# Minibinder design against an Aspergillus SnoaL-like protein

The target is a SnoaL-like domain-containing protein from Aspergillus, and the sequence used here may cover just one domain of it. The binding site consists of a short stretch of strand and loop together with the helix that follows.

Target sequence: MSSVNLGQMGDGSGAQVATMQFIQQFYTLLDGESPEAAQEWSDMFADDAEFVTPVQTLGGRQAIRAQREEFWTQFPGLKHQPVRVYVSPFSPLDVVVINSYEFTGKDGQHVLSHTAAEFRLVESKDNRLVVQRLEIFLDPTVLGWK

Starting binder sequence: MSEVKDMDVEGVKARVKYRKIGEDEIKARVYFGEDEDKPELEAVALINLKNGKIKIKAPKPELTEREWKLLGKVPMVAREIIEELRAA

The two are predicted to dock like this:
Amino acid sequence: MSSVNLGQMGDGSGAQVATMQFIQQFYTLLDGESPEAAQEWSDMFADDAEFVTPVQTLGGRQAIRAQREEFWTQFPGLKHQPVRVYVSPFSPLDVVVINSYEFTGKDGQHVLSHTAAEFRLVESKDNRLVVQRLEIFLDPTVLGWK
Amino acid sequence: MSEVKDMDVEGVKARVKYRKIGEDEIKARVYFGEDEDKPELEAVALINLKNGKIKIKAPKPELTEREWKLLGKVPMVAREIIEELRAA
Repeated sequence: MSSVNLGQMGDGSGAQVATMQFIQQFYTLLDGESPEAAQEWSDMFADDAEFVTPVQTLGGRQAIRAQREEFWTQFPGLKHQPVRVYVSPFSPLDVVVINSYEFTGKDGQHVLSHTAAEFRLVESKDNRLVVQRLEIFLDPTVLGWK
Repeated sequence: MSEVKDMDVEGVKARVKYRKIGEDEIKARVYFGEDEDKPELEAVALINLKNGKIKIKAPKPELTEREWKLLGKVPMVAREIIEELRAA
């Protein structure tokens, strides 16, 4: 299992550092293809989180976990590489991540493309960061979505 | 009254029973497998026709890997219901 590395950040506030660590963990677990990674990843979402893509909006952690299981059935081995992270100067809880991602399609073709992921983070009552809303901007035809 | 729809979702047989439970809301019960009386998984989706939002309720607190993968096919089922109802 490989971890995602965001590279070296300059001096930042403690809140910005926590956000960057959260994002690194998020993609590390997302690219993990074990049941343990799937559970840990889904636990990073609020129970009532929204997950928005160009083709659907999922409500709640159970739907989000289930879609992840189907996603890996469709795209085994897909990896995310964060290329750039933008943290709002007004809130370290508002983050956009530009990813490159790649996978081998069912016909054997290698696909490399990009996505933007807009995170709205909140602190849970346990003082942990969780995702309250995630919206993915991508070209859905790259994934065969209509 | 519930509508009944049989589907093949990426090689898995599903029977879906759905009905409107509000002006813009559909409740769909999905039975995966060959026999509705003994399904591999029975799941519920709540579908909002106005905004397309799909919520899913798992039938039990712990699911096997197979059951999670089946549950992950529910959004595809929901989108077909949305398309059908919007086309009518």

The site runs roughly from Glu50 to Gln74 of the target. The binder, an 88-residue miniprotein, meets it mainly through its fifth strand, around residues 53 to 57, and its helix, which includes residues 68 to 79.

All structures and outcomes here are model predictions, and experiments might show something different. Each step edits the reference, meaning the best design so far, and is compared with it.

## Phenylalanine in place of Ile54, asparagine in place of Lys57

With these two edits, predicted binding is greatly reduced. In the reference, binder Ile54 makes backbone hydrogen bonds with target Thr57 and Gly59, while binder Lys57 only grazes target Gln62. The variant has no reliable bound pose. A bulky ring might disturb the strand pairing, but the effects of the two edits cannot be separated, and neither is kept.

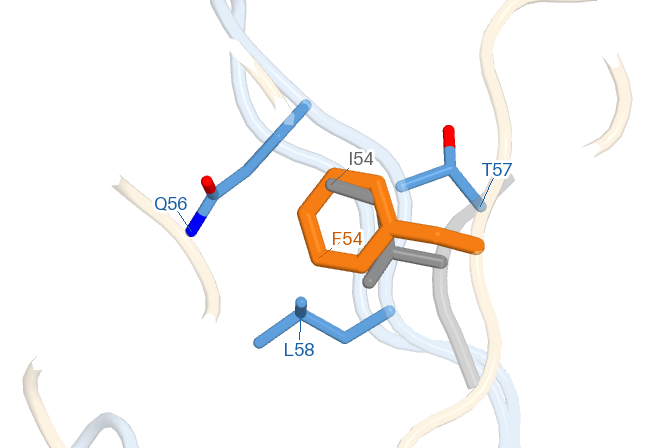
Phenylalanine in place of Ile54, overlaid on the earlier pose beside target Gln56, Thr57 and Leu58, with the old side chain gray, the new one orange and the target's residues blue. Throughout, dashed lines are the polar contacts of just the one model drawn; a bond that most other predictions lack is treated as absent in the text.

## Glutamate in place of Lys57

Predicted binding is essentially unchanged by this charge reversal. Like the lysine, glutamate makes only marginal contact with target Gln62. Nearby, binder Trp68 gains packing against Gln62, and binder Ala58 loses its backbone hydrogen bond to it. Charge at position 57 seems to matter little, and the reference keeps lysine.

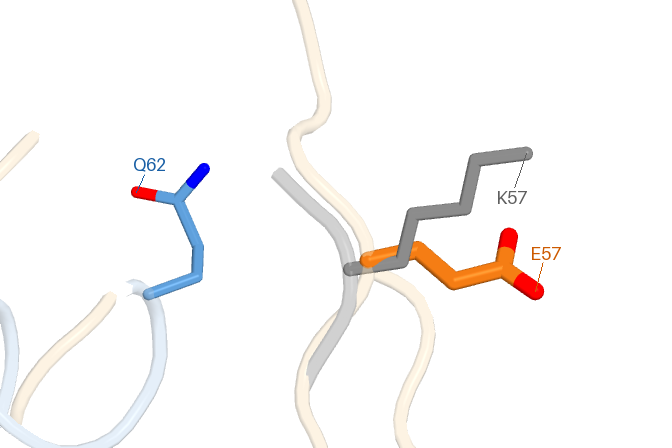
Glutamate in place of Lys57, with target Gln62.

## Proline in place of Leu71, glutamate in place of Arg79

This pair is predicted to impair binding severely. In the reference helix, Leu71 rests on target Ala66, and Arg79 both packs against and hydrogen bonds with target Gln56. After the edits, the binder cannot be placed with confidence. Proline tends to disrupt helices and glutamate has a shorter reach than arginine, so either could contribute. Both are dropped.

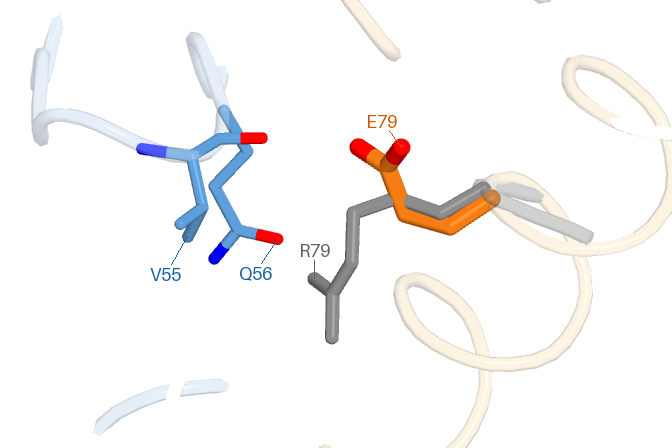
Glutamate in place of Arg79, overlaid on the earlier pose beside target Val55 and Gln56.

## Tyrosine in place of Ile56

The tyrosine variant is far inferior by the score. Binder Ile56 lies against Ala63 of the target helix, whereas the variant yields no dependable pose. A compact, branched hydrocarbon suits both a strand and close packing on alanine, and the larger ring with its polar hydroxyl probably does not fit there. Isoleucine stays.

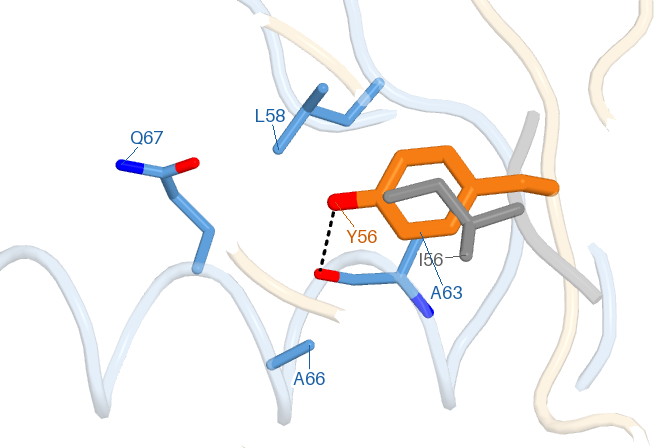
Tyrosine in place of Ile56, with target Leu58, Ala63, Ala66 and Gln67.

## Tyrosine in place of Lys73

Predicted binding falls sharply with this edit. Binder Lys73 forms a salt bridge with target Glu70, and tyrosine can only pack against that residue. Binder Glu10 also ceases to sit close to Glu70, but relief from this like-charge pairing evidently does not compensate. The likely lesson is that Glu70 needs a positive partner, and lysine is retained.

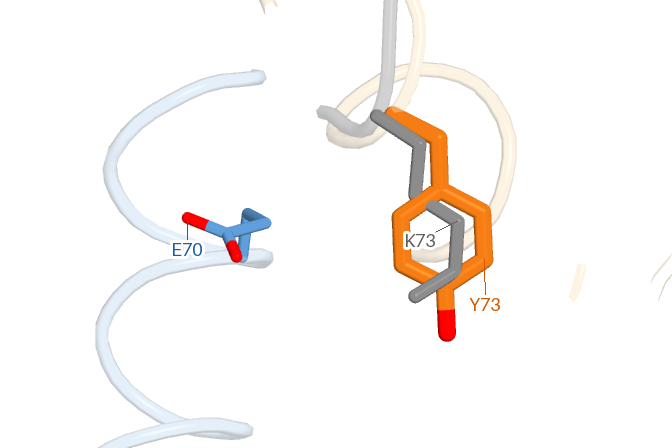
Tyrosine in place of Lys73, with target Glu70.

## Asparagine in place of Lys53

Asparagine here is predicted to impair binding. Binder Lys53 packs against target Glu50 and Thr57 and forms a salt bridge with Glu50. The shorter, neutral side chain keeps only the Thr57 contact. Losing Glu50 plausibly accounts for the decline, and the edit is discarded.

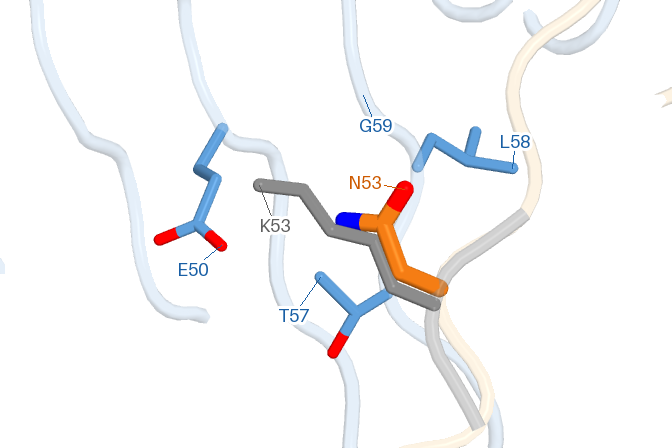
Asparagine in place of Lys53, with target Glu50, Thr57, Leu58 and Gly59.

## Glutamate in place of Pro75

This variant is much inferior to the reference by the score. Pro75 in the binder helix packs on target Leu58, and with glutamate no trustworthy pose emerges. A carboxylate is a poor substitute for a nonpolar ring next to leucine, which may be the reason. Proline remains.

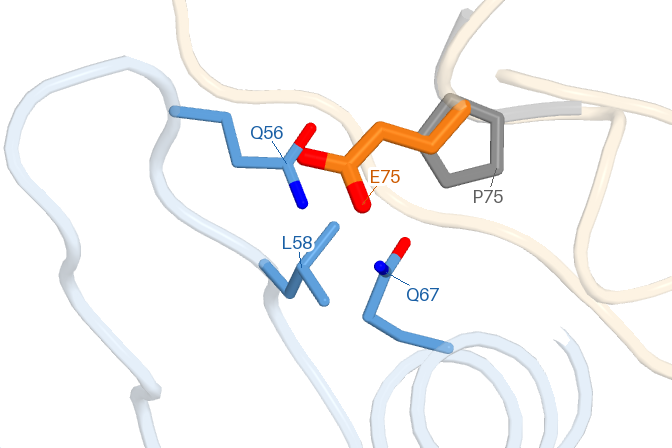
Glutamate in place of Pro75, overlaid on the earlier pose beside target Gln56, Leu58 and Gln67.

## Aspartate in place of Trp68

Predicted binding is strongly reduced. Binder Trp68 spreads across Arg65, Ala66 and Glu69 of the target helix, but the aspartate variant has no well-defined placement. Aspartate is probably too short to cover this surface, and it would bring a negative charge toward Glu69. The edit is not adopted.

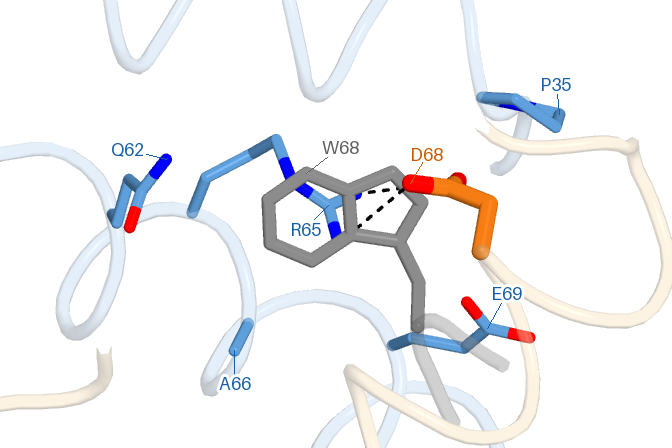
Aspartate in place of Trp68, with target Pro35, Gln62, Arg65, Ala66 and Glu69.

## Glycine in place of Ile54, asparagine in place of Lys69

Together these edits are predicted to impair binding heavily. Binder Ile54 supplies the backbone pairing with target Thr57 and Gly59, while binder Lys69 just brushes target Glu69, Glu70 and Thr73. The variant's pose is too uncertain to interpret. Glycine may loosen the strand, and asparagine removes a positive charge near an acidic patch, but their shares are unknown. Neither is carried forward.

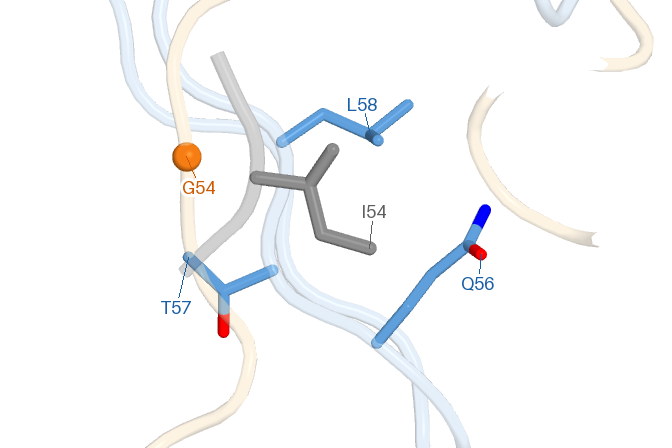
Glycine in place of Ile54, overlaid on the earlier pose beside target Gln56, Thr57 and Leu58.

## Leucine in place of Ile54

The leucine variant is inferior by the score. It preserves the backbone hydrogen bonds to target Thr57 and Gly59 and adds packing on Leu58. However, the binder helix loses contacts: Trp68 with target Ala66, Pro75 with Leu58, and the Lys73 salt bridge with Glu70. A small change in side-chain shape on the strand apparently alters how the helix sits, so isoleucine is kept.

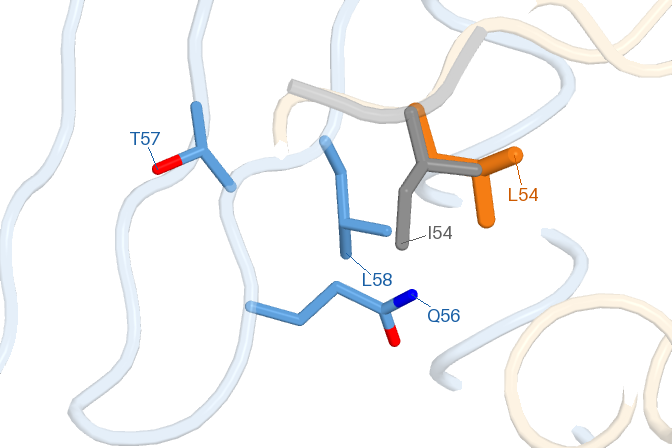
Leucine in place of Ile54, with target Gln56, Thr57 and Leu58.

## Proline in place of Leu71

Made alone, this edit greatly reduces predicted binding. Leucine packs on target Ala66, while the proline variant gives no credible pose. Proline lacks both leucine's reach and the backbone NH that helical hydrogen bonding uses, and either loss could matter. This edit is enough to explain the earlier result with glutamate in place of Arg79, leaving that glutamate's own effect unknown. Leucine stays.

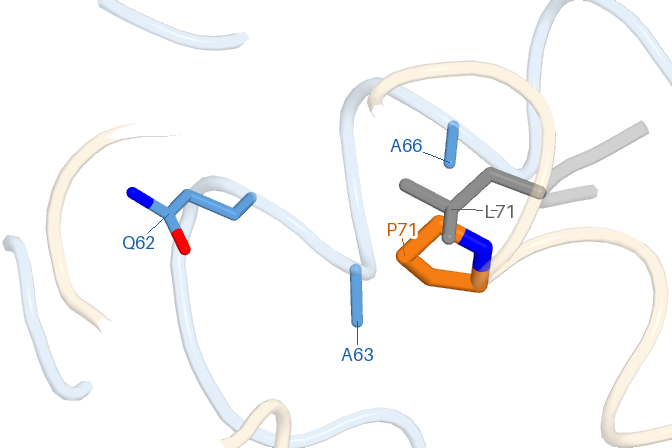
Proline in place of Leu71, with target Gln62, Ala63 and Ala66.

## Arginine in place of Lys53

Predicted binding is reduced, although the positive charge is conserved. Like asparagine, arginine packs on target Thr57 but loses the lysine's packing and salt bridge with Glu50. In this pose, reaching Glu50 seems to depend on side-chain geometry as well as charge. The reference is unaltered.

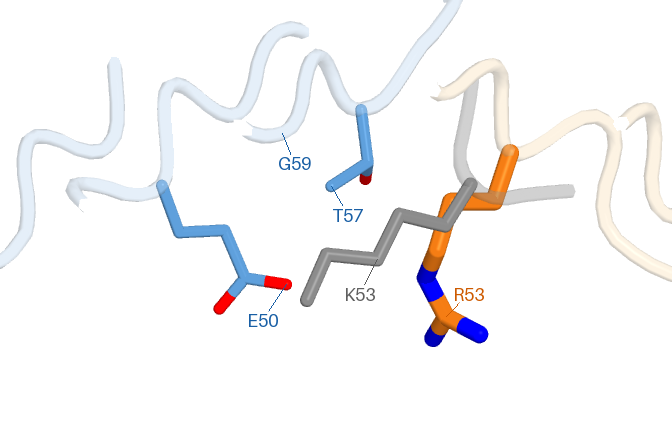
Arginine in place of Lys53, with target Glu50, Thr57 and Gly59.

## Arginine in place of Trp68

This edit is predicted to improve binding. Arginine keeps the tryptophan's packing on target Arg65 and Ala66 and forms a salt bridge with Glu69, at the price of lying near the like charge of Arg65. In contrast to aspartate, it offers both length and a charge complementary to Glu69, which probably explains their different outcomes.

The pose also shifts. Binder Lys53 leaves target Glu50 and Thr57 to pack on Val55, and new backbone hydrogen bonds join binder Ile54 to target Val55 and binder Ile56 to target Thr57. Some of the gain may come from this rearranged strand pairing. The variant becomes the reference.

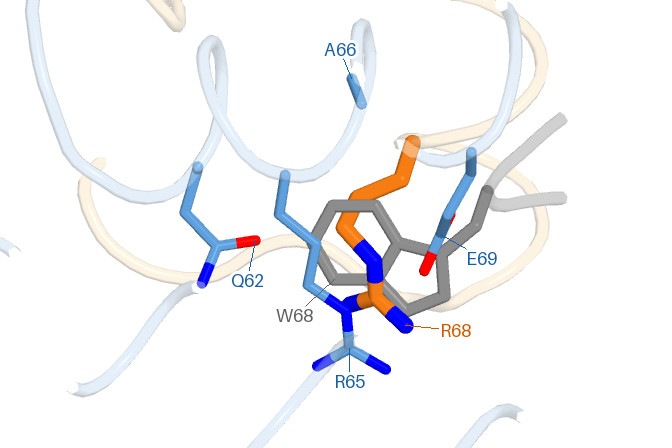
Arginine in place of Trp68, with target Gln62, Arg65, Ala66 and Glu69.

## Asparagine in place of Asp24

Removing this charge leaves predicted binding about the same. Position 24 is in a binder loop, and neither side chain makes lasting contact with the target. Binder Lys73 loses its packing on target Glu70, with little apparent cost. The edit is not retained.

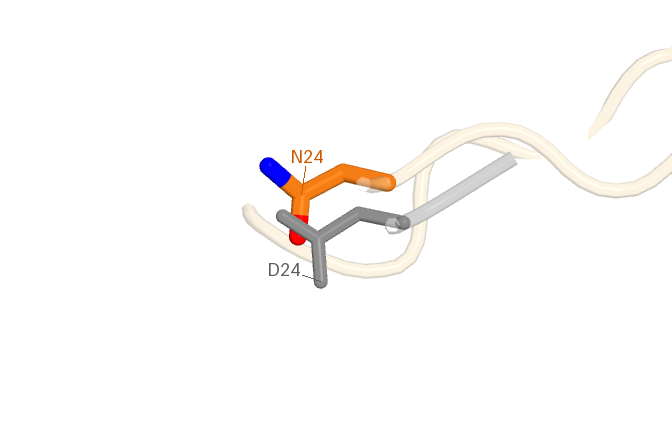
Asparagine in place of Asp24, with no target residue near enough to draw.

## Arginine in place of Lys53, with Arg68 present

On the current reference, predicted binding is improved. Lysine in the shifted pose only packs on target Val55. Arginine keeps that contact, adds packing on Gln56, and hydrogen bonds to Thr57 and to the backbone of Thr53, Pro54 and Gln56.

Its guanidinium group can donate hydrogen bonds in several directions, which suits the backbone oxygens around a turn. The same edit probably fared differently before because position 53 then faced Glu50 and had a salt bridge to lose. Arg53 is carried forward.

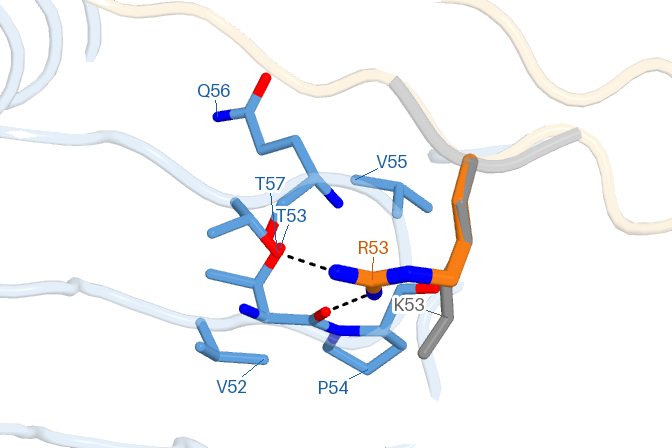
Arginine in place of Lys53, with target Val52, Thr53, Pro54, Val55, Gln56 and Thr57.

## Alanine in place of Pro75

Alanine is predicted to impair binding. Binder Pro75 now lightly touches target Gln56 and Gln67, and alanine retains only the slight Gln56 contact. So small a difference does not readily explain the result. Since glutamate also fared poorly, proline's shape or its effect on the helix may matter, and it stays.

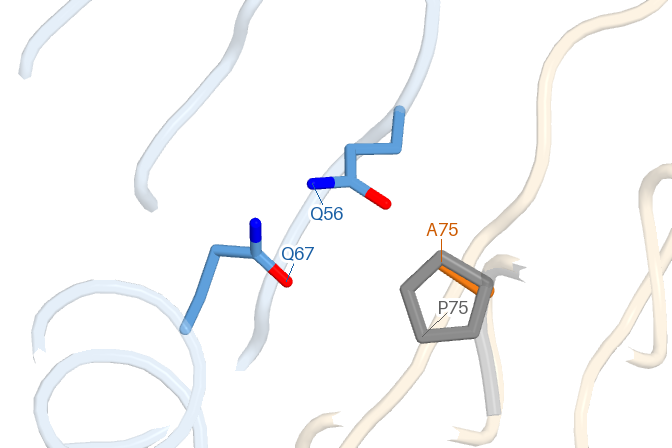
Alanine in place of Pro75, with target Gln56 and Gln67.

## Alanine in place of Pro61

By the score, this variant is level with the reference. Proline and alanine alike barely reach target Gln62 from this binder loop, so the ring seems to add little to the interface. The reference keeps proline.

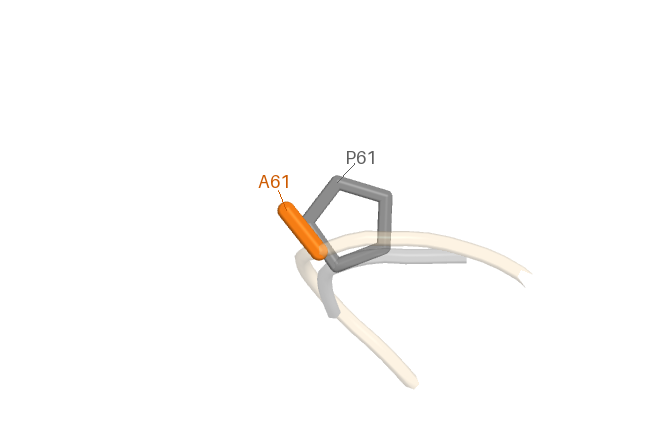
Alanine in place of Pro61, with no target residue close enough to appear.

## Threonine in place of Lys55, isoleucine in place of Val77

The doubly edited design is superior by the score. Binder Thr55 packs on target Thr57, which the lysine only skimmed. Position 77 has no consistent target contact as either valine or isoleucine. In addition, binder Ala58 gains a backbone hydrogen bond with target Gly59 and packing on Ala63, extending the strand pairing.

Threonine favors strand conformations, and isoleucine could fill out the binder's own packing. Neither edit is tested alone, so the credit belongs to the pair, and both enter the reference.

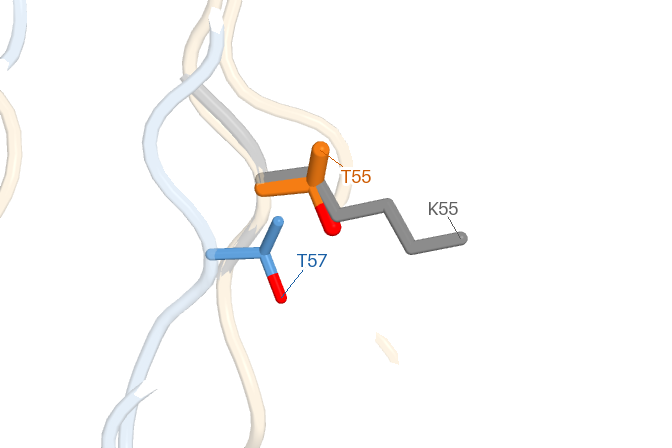
Threonine in place of Lys55, with target Thr57.

## Arginine in place of Lys13

Predicted binding is effectively unchanged. Position 13 lies on the binder's second strand, where neither lysine nor arginine engages the target steadily. The edit is not taken up.

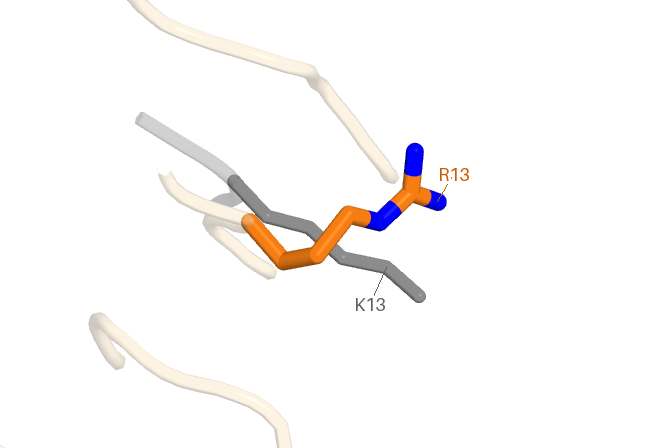
Arginine in place of Lys13, with no target residue within drawing range.

## The resulting design

The best design overall carries arginine in place of Lys53, threonine in place of Lys55, arginine in place of Trp68 and isoleucine in place of Val77. Its predicted binding is greatly improved over the start, and its interface is modelled with confidence.

Final binder sequence: MSEVKDMDVEGVKARVKYRKIGEDEIKARVYFGEDEDKPELEAVALINLKNGRITIKAPKPELTERERKLLGKVPMIAREIIEELRAA

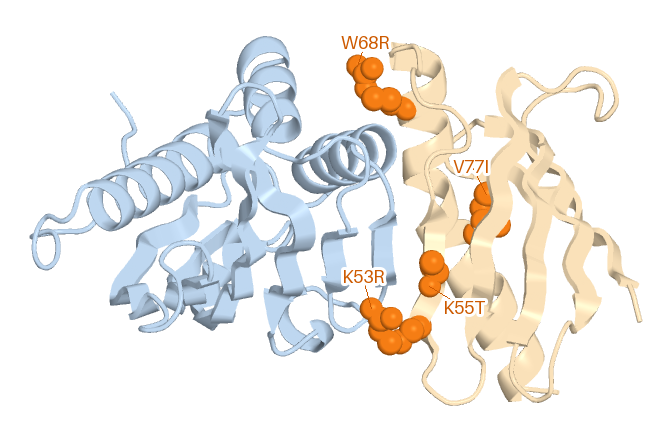
The whole final complex, with the target pale blue, the binder pale orange and the side chains that differ from the start shown as orange spheres.

## What the target wants from a binder

The predictions favor a binder strand paired along the target's Val55 to Gly59, with backbone hydrogen bonds from binder Ile54, Ile56 and Ala58. Isoleucine is preferred at 54 and 56 among the residues tried, and threonine at 55 is favored in combination with Ile77. Arginine at 53 suits the target's Thr53 to Thr57 turn, but only in the pose reached with Arg68.

Against the target helix, the predictions favor long, positive side chains at binder positions 68 and 73, forming salt bridges with Glu69 and Glu70. Between them, binder Leu71 provides nonpolar packing on target Ala63 and Ala66. Proline is preferred at 75, where it ends up against target Gln56.

Predicted binding suffers with tyrosine at binder position 56 or 73, aspartate at 68, proline at 71, glutamate or alanine at 75, and even leucine at 54. The edits tried singly at 13, 24, 57 and 61 make little difference. Because the pose can move, a preference seen in one arrangement is worth checking again in another.